# Side-chain replacements in a nanobody against an Enterococcus PRD domain-containing protein

The site on this Enterococcus PRD domain-containing protein poses a problem of mixed chemistry. Its helices and loops expose nonpolar side chains among charged residues and backbone polar groups, so a binder must cover greasy surface without leaving buried polar atoms unpaired.

Target sequence: MQLTEESQKILQSNPYKKELQEVVDYTAHLLEDKQIYPTDLQWTILINHLSEMVIREKEKRAILEVDPAMFSEVSEEAMLISQLVVKKVGELPKDEIYVLSIHFESAKQNEEEAK

Starting nanobody (VHH): EVQLLESGGGEVQPGGSLRLSCAASGFSTMNDWMSWYRQAPGKQREWVSVIYLLDITFYAESVKGRFTISRDNAKNTLYLQMSSLRAEDTAVYYCAKNSFSAEVTNYYWGQGTLVTVKP

Structure prediction before any mutation:
């Protein structure tokens, strides 16, 4: 997968570069298997979020508790992908699954725009 | 620094329409998650709608099909277009900024604007 210059800068600036690269590679493989194709902009935003998640996991910080109702329209597929990626990052609270799922749901909706 | 100012509330008959506005300052609305919440008398504040990055929108089941969230990045303003209003929509409506940036996770709230749907 070819990443934008901005995405490469995010990867290189993360203090946990190896861990971040492993998560990004895992995520890219999973999305390809599910035939989900984020745009370049969607990838940049996603990689930035994954970078933040890796940092939070390594530094044992948590995001605020989220309201699950805000995520009720996220597809089961996007939620499953999110669960798998969060598990790949490490031990993060369930709230991270909800927040990350928006990125996958956004990318899934690219197919609808193509119709 | 961060300020959110809701406006557009008022009294309306059942079936009527209102558009709420939330003027934002101290941050760009396009760079964050923005949401509307409401609180009816004697009830807990409840989520109404959210607009995420790239303008993906979600709605609470109770308002789906009747309310539309949107934003105007040039005016740095969030909107909630409400239609087919019902008595149960009576509440103080708040806009919120939900930040999930690396070092700070904050919820910022406006002062609220009252919507009253008369019987």
């Amino acid at each position: 997968m070819q990443l934008t210059e901005e995405s490469q800068k995010i990867l290189q600036s993360n203090p946990y570069k190896k861990e971040l690269q492993e998560v990004v590679d895992y995520t890219a493989h999973l999305l390809e298997d599910k035939q989900i194709y984020p745009t370049d902009l969607q990838w940049t935003i996603l990689i930035n979020h994954l970078s933040e998640m890796v940092i939070r996991e390594k530094e044992k910080r948590a995001i605020l508790e989220v309201d699950p109702a805000m995520f009720s329209e996220v597809s089961e597929e996007a939620m499953l992908i999110s669960q798998l990626v969060v598990k790949k990052v490490g031990e993060l609270p369930k709230d991270e699954i909800y927040v990350l799922s928006i990125h996958f749901e956004s990318a899934k909706q690219n197919e609808e725009e193509a119709k | 620094e961060v300020q959110l100012l809701e406006s557009g509330g008022g009294e309306v008959q059942p079936g009527g329409s209102l558009r709420l506005s939330c003027a934002a300052s101290g941050f760009s609305t396009m760079n964050d998650w923005m949401s509307w919440y409401r609180q009816a008398p004697g009830k807990q504040r409840e989520w109404v709608s959210v607009i995420y990055l790239l303008d993906i929108t979600f709605y609470a089941e109770s308002v789906k099909g009747r309310f539309t969230i949107s934003r105007d990045n040039a005016k740095n303003t969030l909107y909630l277009q409400m239609s087919s209003l019902r008595a149960e929509d009576t509440a103080v409506y708040y806009c919120a900024k939900n930040s999930f940036s690396a070092e700070v996770t904050n919820y910022y709230w406006g002062q609220g604007t009252l919507v009253t749907v008369k019987p």

All structures and outcomes here come from computational prediction, not from experiment. Numbering is sequential along each chain and follows no antibody scheme. Residues belong to the nanobody unless identified as the target's. Each mutant is compared with its parent, the best design so far.

1. Y52I and Y59L, both in CDR2, make the modelled interaction much weaker. In the parent, Tyr52 lies against target Ile102 and hydrogen-bonds to the backbone of target Met70, while the Tyr59 backbone bonds to target Glu73. The mutant cannot be placed reliably on the target, and the loss of either ring could be responsible.

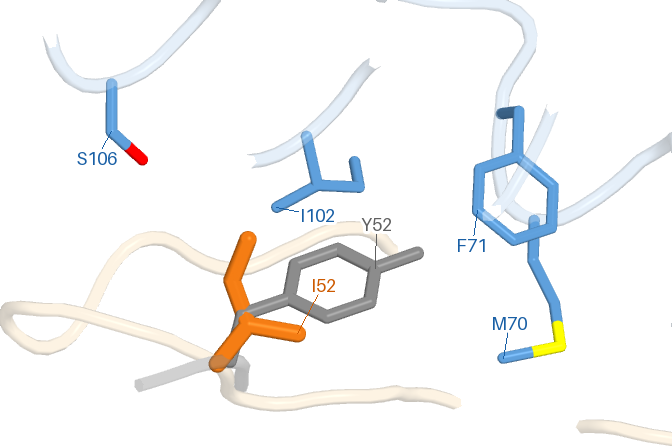
Y52I is shown near target Met70, Phe71 and Ile102, with the old side chain gray, the new one orange and target residues blue. Here and below, any dashes link polar atoms that lie close in one sampled model; the description keeps to bonds found in a majority of the models.

2. L54I in CDR2 with A102F in CDR3 leaves predicted binding about the same. Leu54 touches target Leu41, Gln42 and Ile45, whereas Ile54 reaches only the first. Phe102 keeps a backbone hydrogen bond to target Glu52 and also rests against it, and Trp33 gains contact with target Met70. Gains and losses may cancel, and neither replacement is kept.

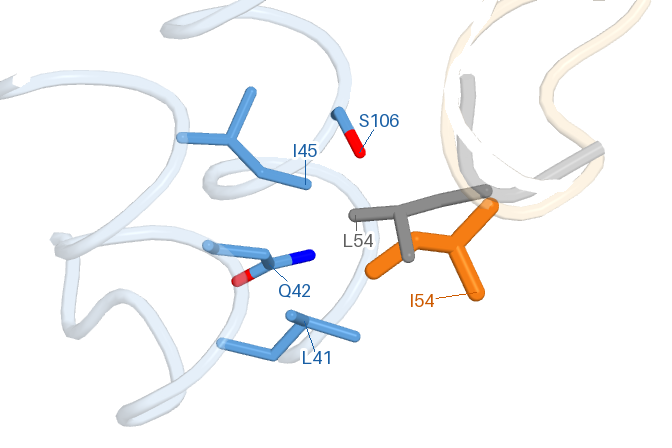
L54I is shown with target Leu41, Gln42 and Ile45.

3. The predicted effect of F58W with Y59F, both in CDR2, is negative. The parent's Phe58 sits against target Glu73, Val74 and Ile102, beside the backbone bond made by Tyr59. Tryptophan may be too bulky here, but the mutant gives no dependable complex and the two effects cannot be separated.

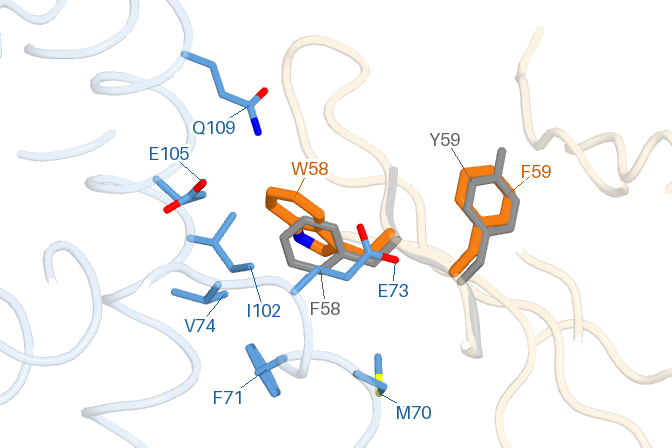
F58W and Y59F are shown near target Glu73, Val74 and Ile102.

4. The single mutant F58L is predicted to bind worse. Its placement is uncertain, but since leucine is also nonpolar, greasiness alone seems insufficient. The patch around target Val74 probably suits a flat phenyl ring.

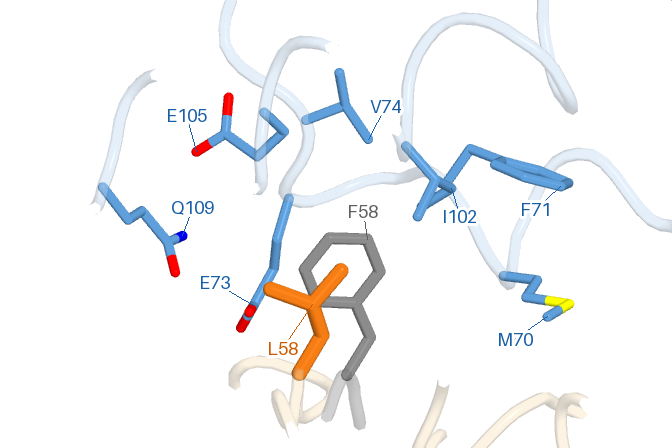
F58L is shown with target Glu73, Val74 and Ile102.

5. With W33F in CDR1 and F58R in CDR2, the modelled interaction gets weaker. Trp33 covers target Phe71, Val99 and Ile102 in the parent. A smaller ring may cover less, while arginine brings charge to a partly nonpolar patch, although no reliable structure confirms either idea.

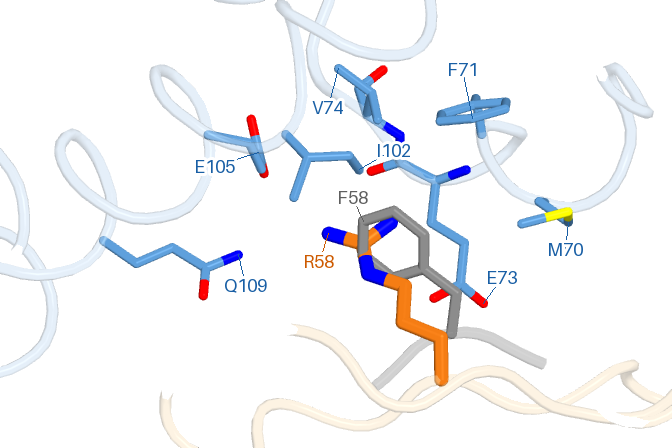
F58R is shown near target Phe71, Val74 and Ile102.

6. L54S and I56Q in CDR2 together have a negative predicted effect. In the parent, Leu54 leans on the target helix carrying Leu41 and Ile45, and Ile56 meets target Ser106. Polar replacements plausibly give up useful nonpolar contact, but the new arrangement is unresolved.

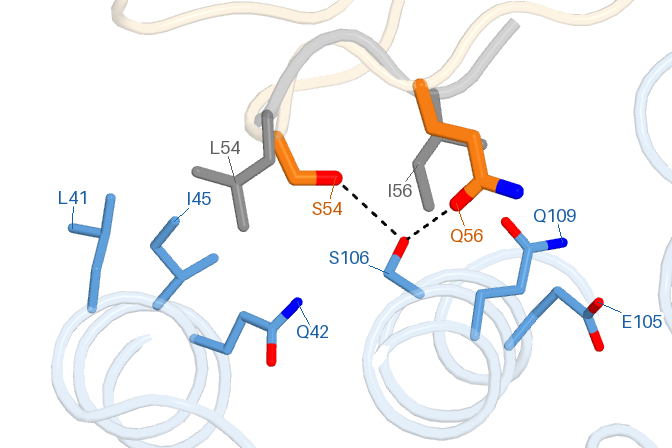
I56Q and L54S are shown with target Leu41, Gln42, Ile45 and Ser106.

7. Combining F58R with the CDR3 replacement E103S weakens the modelled interaction. Glu103 forms a salt bridge with target Arg61 in the parent, which a short, neutral serine cannot reproduce. With the Phe58 ring also gone and no trustworthy complex, the value of that bridge remains unclear.

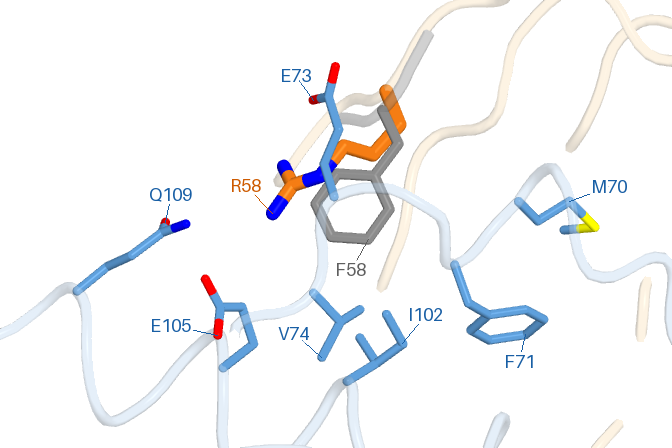
F58R is shown beside target Glu73, Val74 and Glu105.

8. F58R alone is also predicted to bind worse. No dependable geometry emerges, but the nearby target Glu73 apparently does not make a positive charge worth the lost ring. This replacement could account for mutants 5 and 7 without any harm from W33F or E103S.

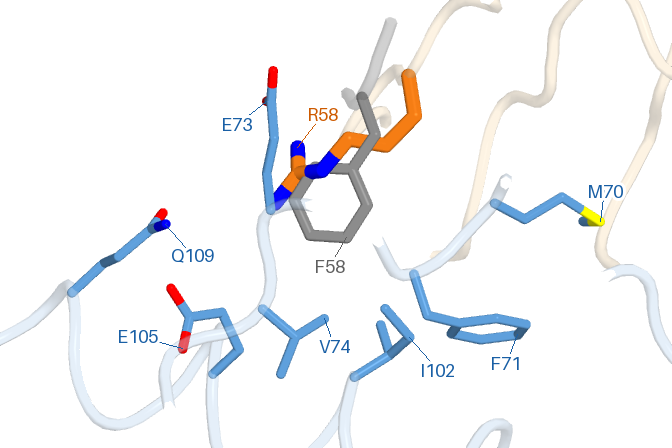
F58R is shown with target Glu73, Val74 and Ile102.

9. N31Q in CDR1 with Y52F in CDR2 makes the modelled interaction stronger, and this mutant becomes the parent. Phe52 gives up the hydrogen bond to target Met70, keeps contact with target Ile102 and gains target Phe71. Position 31 has no consistent contact before or after. A ring without a hydroxyl may suit this nonpolar hollow, though neither replacement is tested alone.

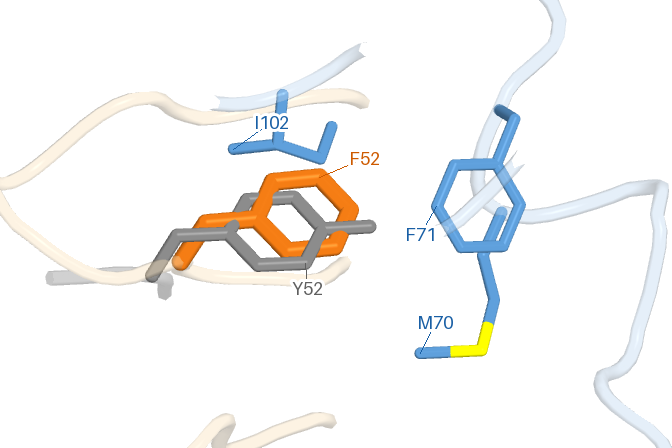
Y52F is shown with target Met70, Phe71 and Ile102.

10. N98Y in CDR3 has a large positive predicted effect and is carried forward. Asn98 has no consistent partner, whereas Tyr98 lies against target Leu64 and Val66 and hydrogen-bonds to the backbone of that leucine. Tyrosine appears to satisfy both the nonpolar and the polar parts of this loop. CDR1 also gains contacts: Met30 with target Ile45, Trp33 with target Val66, and a hydrogen bond from Gln31 to target His49.

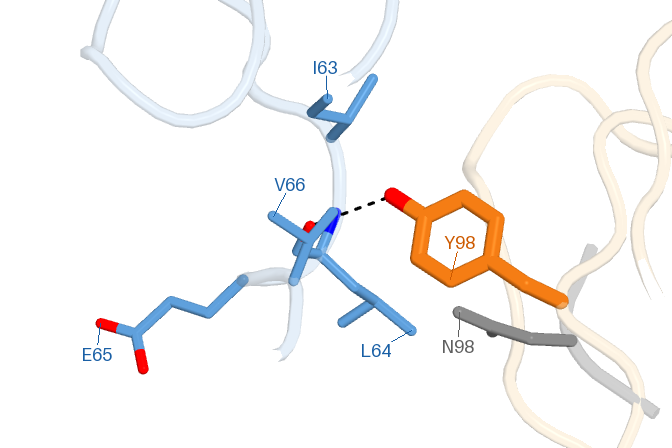
N98Y is shown with target Ile63, Leu64, Glu65 and Val66.

11. The CDR2 mutant Y59V is predicted to bind much worse than this new parent. The backbone bond to target Glu73 survives, so local contacts do not explain the result. Farther away, the new Met30 and Gln31 contacts disappear, while Phe100 gains target Val99. Tyr59 may help indirectly, by supporting the nanobody's shape.

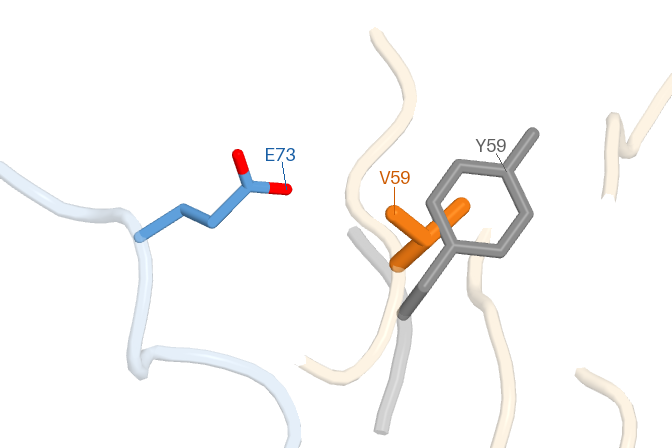
Y59V is shown beside target Glu73.

12. The modelled interaction becomes much weaker with W33I in CDR1 and F100N in CDR3. Trp33 spans target Val66, Met70, Phe71 and Val99, of which isoleucine retains only the methionine. Phe100 rests on target His49, whereas Asn100 merely grazes target Ile63. Met30, Gln31 and framework Tyr37 also lose contacts, although Phe58 gains target Phe71. Reduced aromatic coverage is a likely cause, but each replacement's share is unknown.

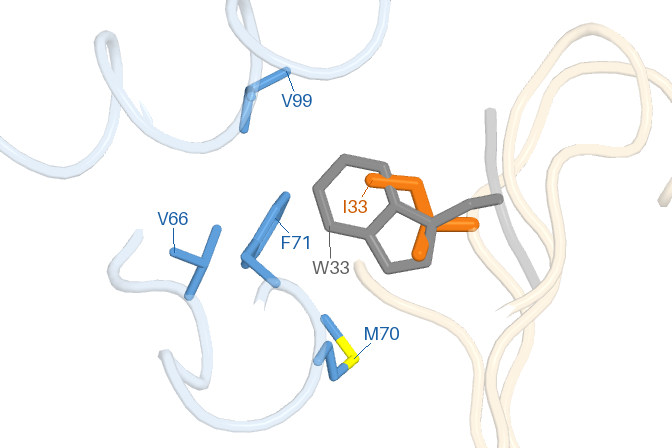
W33I is shown with target Val66, Met70, Phe71 and Val99.

13. For Y98F in CDR3, the predicted effect is negative. The ring still meets target Leu64 and Val66, but the hydrogen bond to the target backbone is gone, suggesting that the hydroxyl contributes. Elsewhere, Met30 leaves target Ile45 and Phe100 gains target Val99.

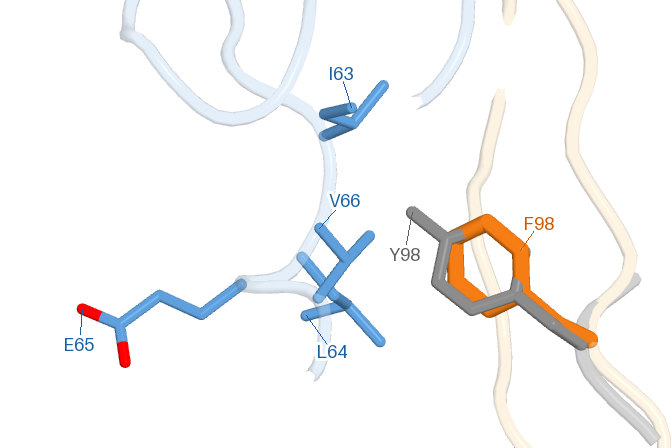
Y98F is shown near target Leu64 and Val66.

14. Y98M makes the modelled interaction much weaker. Methionine touches target Met70 instead of target Leu64 and Val66, and the hydrogen bond is lost. Phe100 picks up target Ile63 and Val66, but the CDR1 contacts gained in mutant 10 vanish. The larger loss than with phenylalanine suggests that the ring matters as well as the hydroxyl.

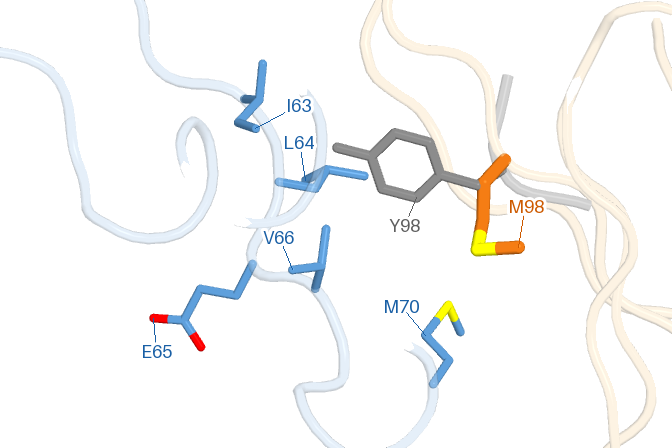
Y98M is shown with target Leu64, Val66 and Met70.

15. T105S in CDR3 has a large negative predicted effect. Thr105 contacts target Ile63 and hydrogen-bonds to the backbone of target Leu64, whereas serine only brushes that leucine. Met30, Gln31 and Tyr37 lose contacts, while Leu54 and Phe100 gain others. Threonine's methyl group may both provide nonpolar contact and orient the residue for bonding.

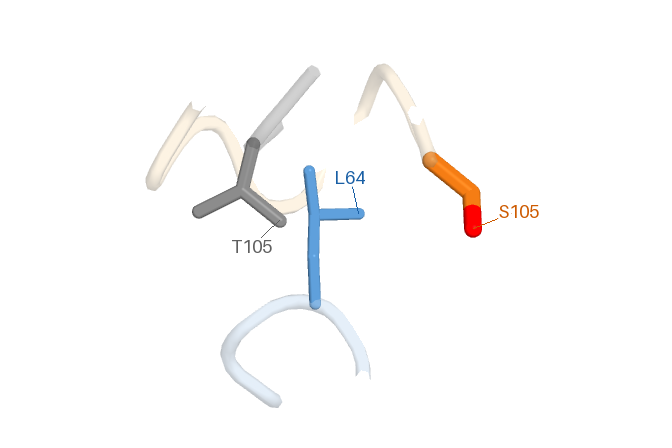
T105S is shown near target Leu64, with the old binder superimposed on the new pose.

16. I56M in CDR2 with Y107A in CDR3 is predicted to be roughly neutral, and the parent is retained. Ile56 touches only target Ser106, while methionine also reaches target Ile102, Glu105 and Gln109. Tyr107 only skims the target loop from Leu64 to Asp67, so alanine may have little to lose, or the effects may offset. CDR1 trades the contacts gained in mutant 10 for others, which suggests that their loss alone need not explain the earlier declines.

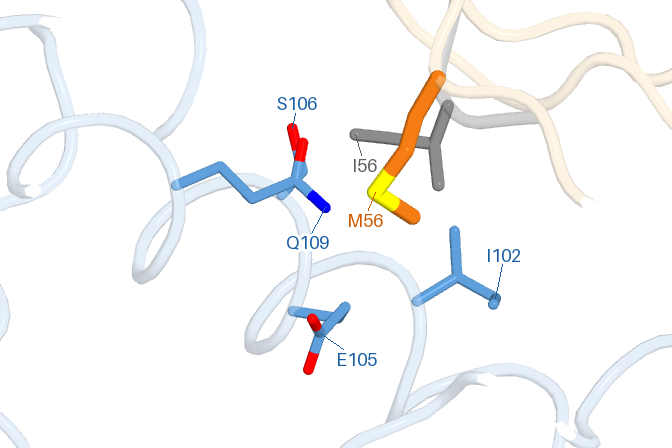
I56M is shown with target Ile102, Glu105, Ser106 and Gln109.

The best design overall is mutant 10, which carries N31Q, Y52F and N98Y. It is predicted to bind much better than the starting nanobody, and its interface is modelled with confidence.

Final sequence: EVQLLESGGGEVQPGGSLRLSCAASGFSTMQDWMSWYRQAPGKQREWVSVIFLLDITFYAESVKGRFTISRDNAKNTLYLQMSSLRAEDTAVYYCAKYSFSAEVTNYYWGQGTLVTVKP

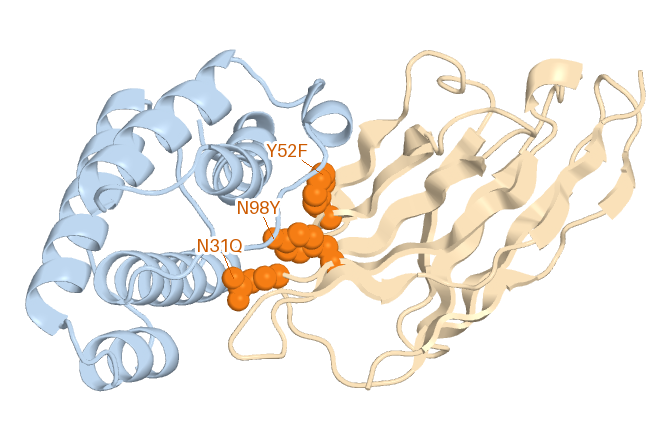
The whole final complex is shown with the target pale blue, the binder pale orange and the side chains changed by N31Q, Y52F and N98Y as orange spheres.

For this target, the predictions favor aromatic cover of the nonpolar surface around its Met70, Phe71, Val74, Val99 and Ile102. The nanobody supplies this through Trp33, Phe52 and Phe58, with Tyr37, Trp47 and Val50 also surrounding target Met70. At position 58, phenylalanine is preferred to leucine or arginine, while support for Trp33 and for Phe52 with Gln31 comes only from paired replacements.

At the target loop from Ile63 to Val66, the predictions favor residues that combine nonpolar contact with a hydrogen bond to the backbone: tyrosine at nanobody position 98 and threonine at 105. They also favor keeping Tyr59, although its contact is through the backbone. They disfavor removing the hydroxyl or ring at 98, removing the methyl at 105, making 54 and 56 polar together, and shrinking 33 and 100 together.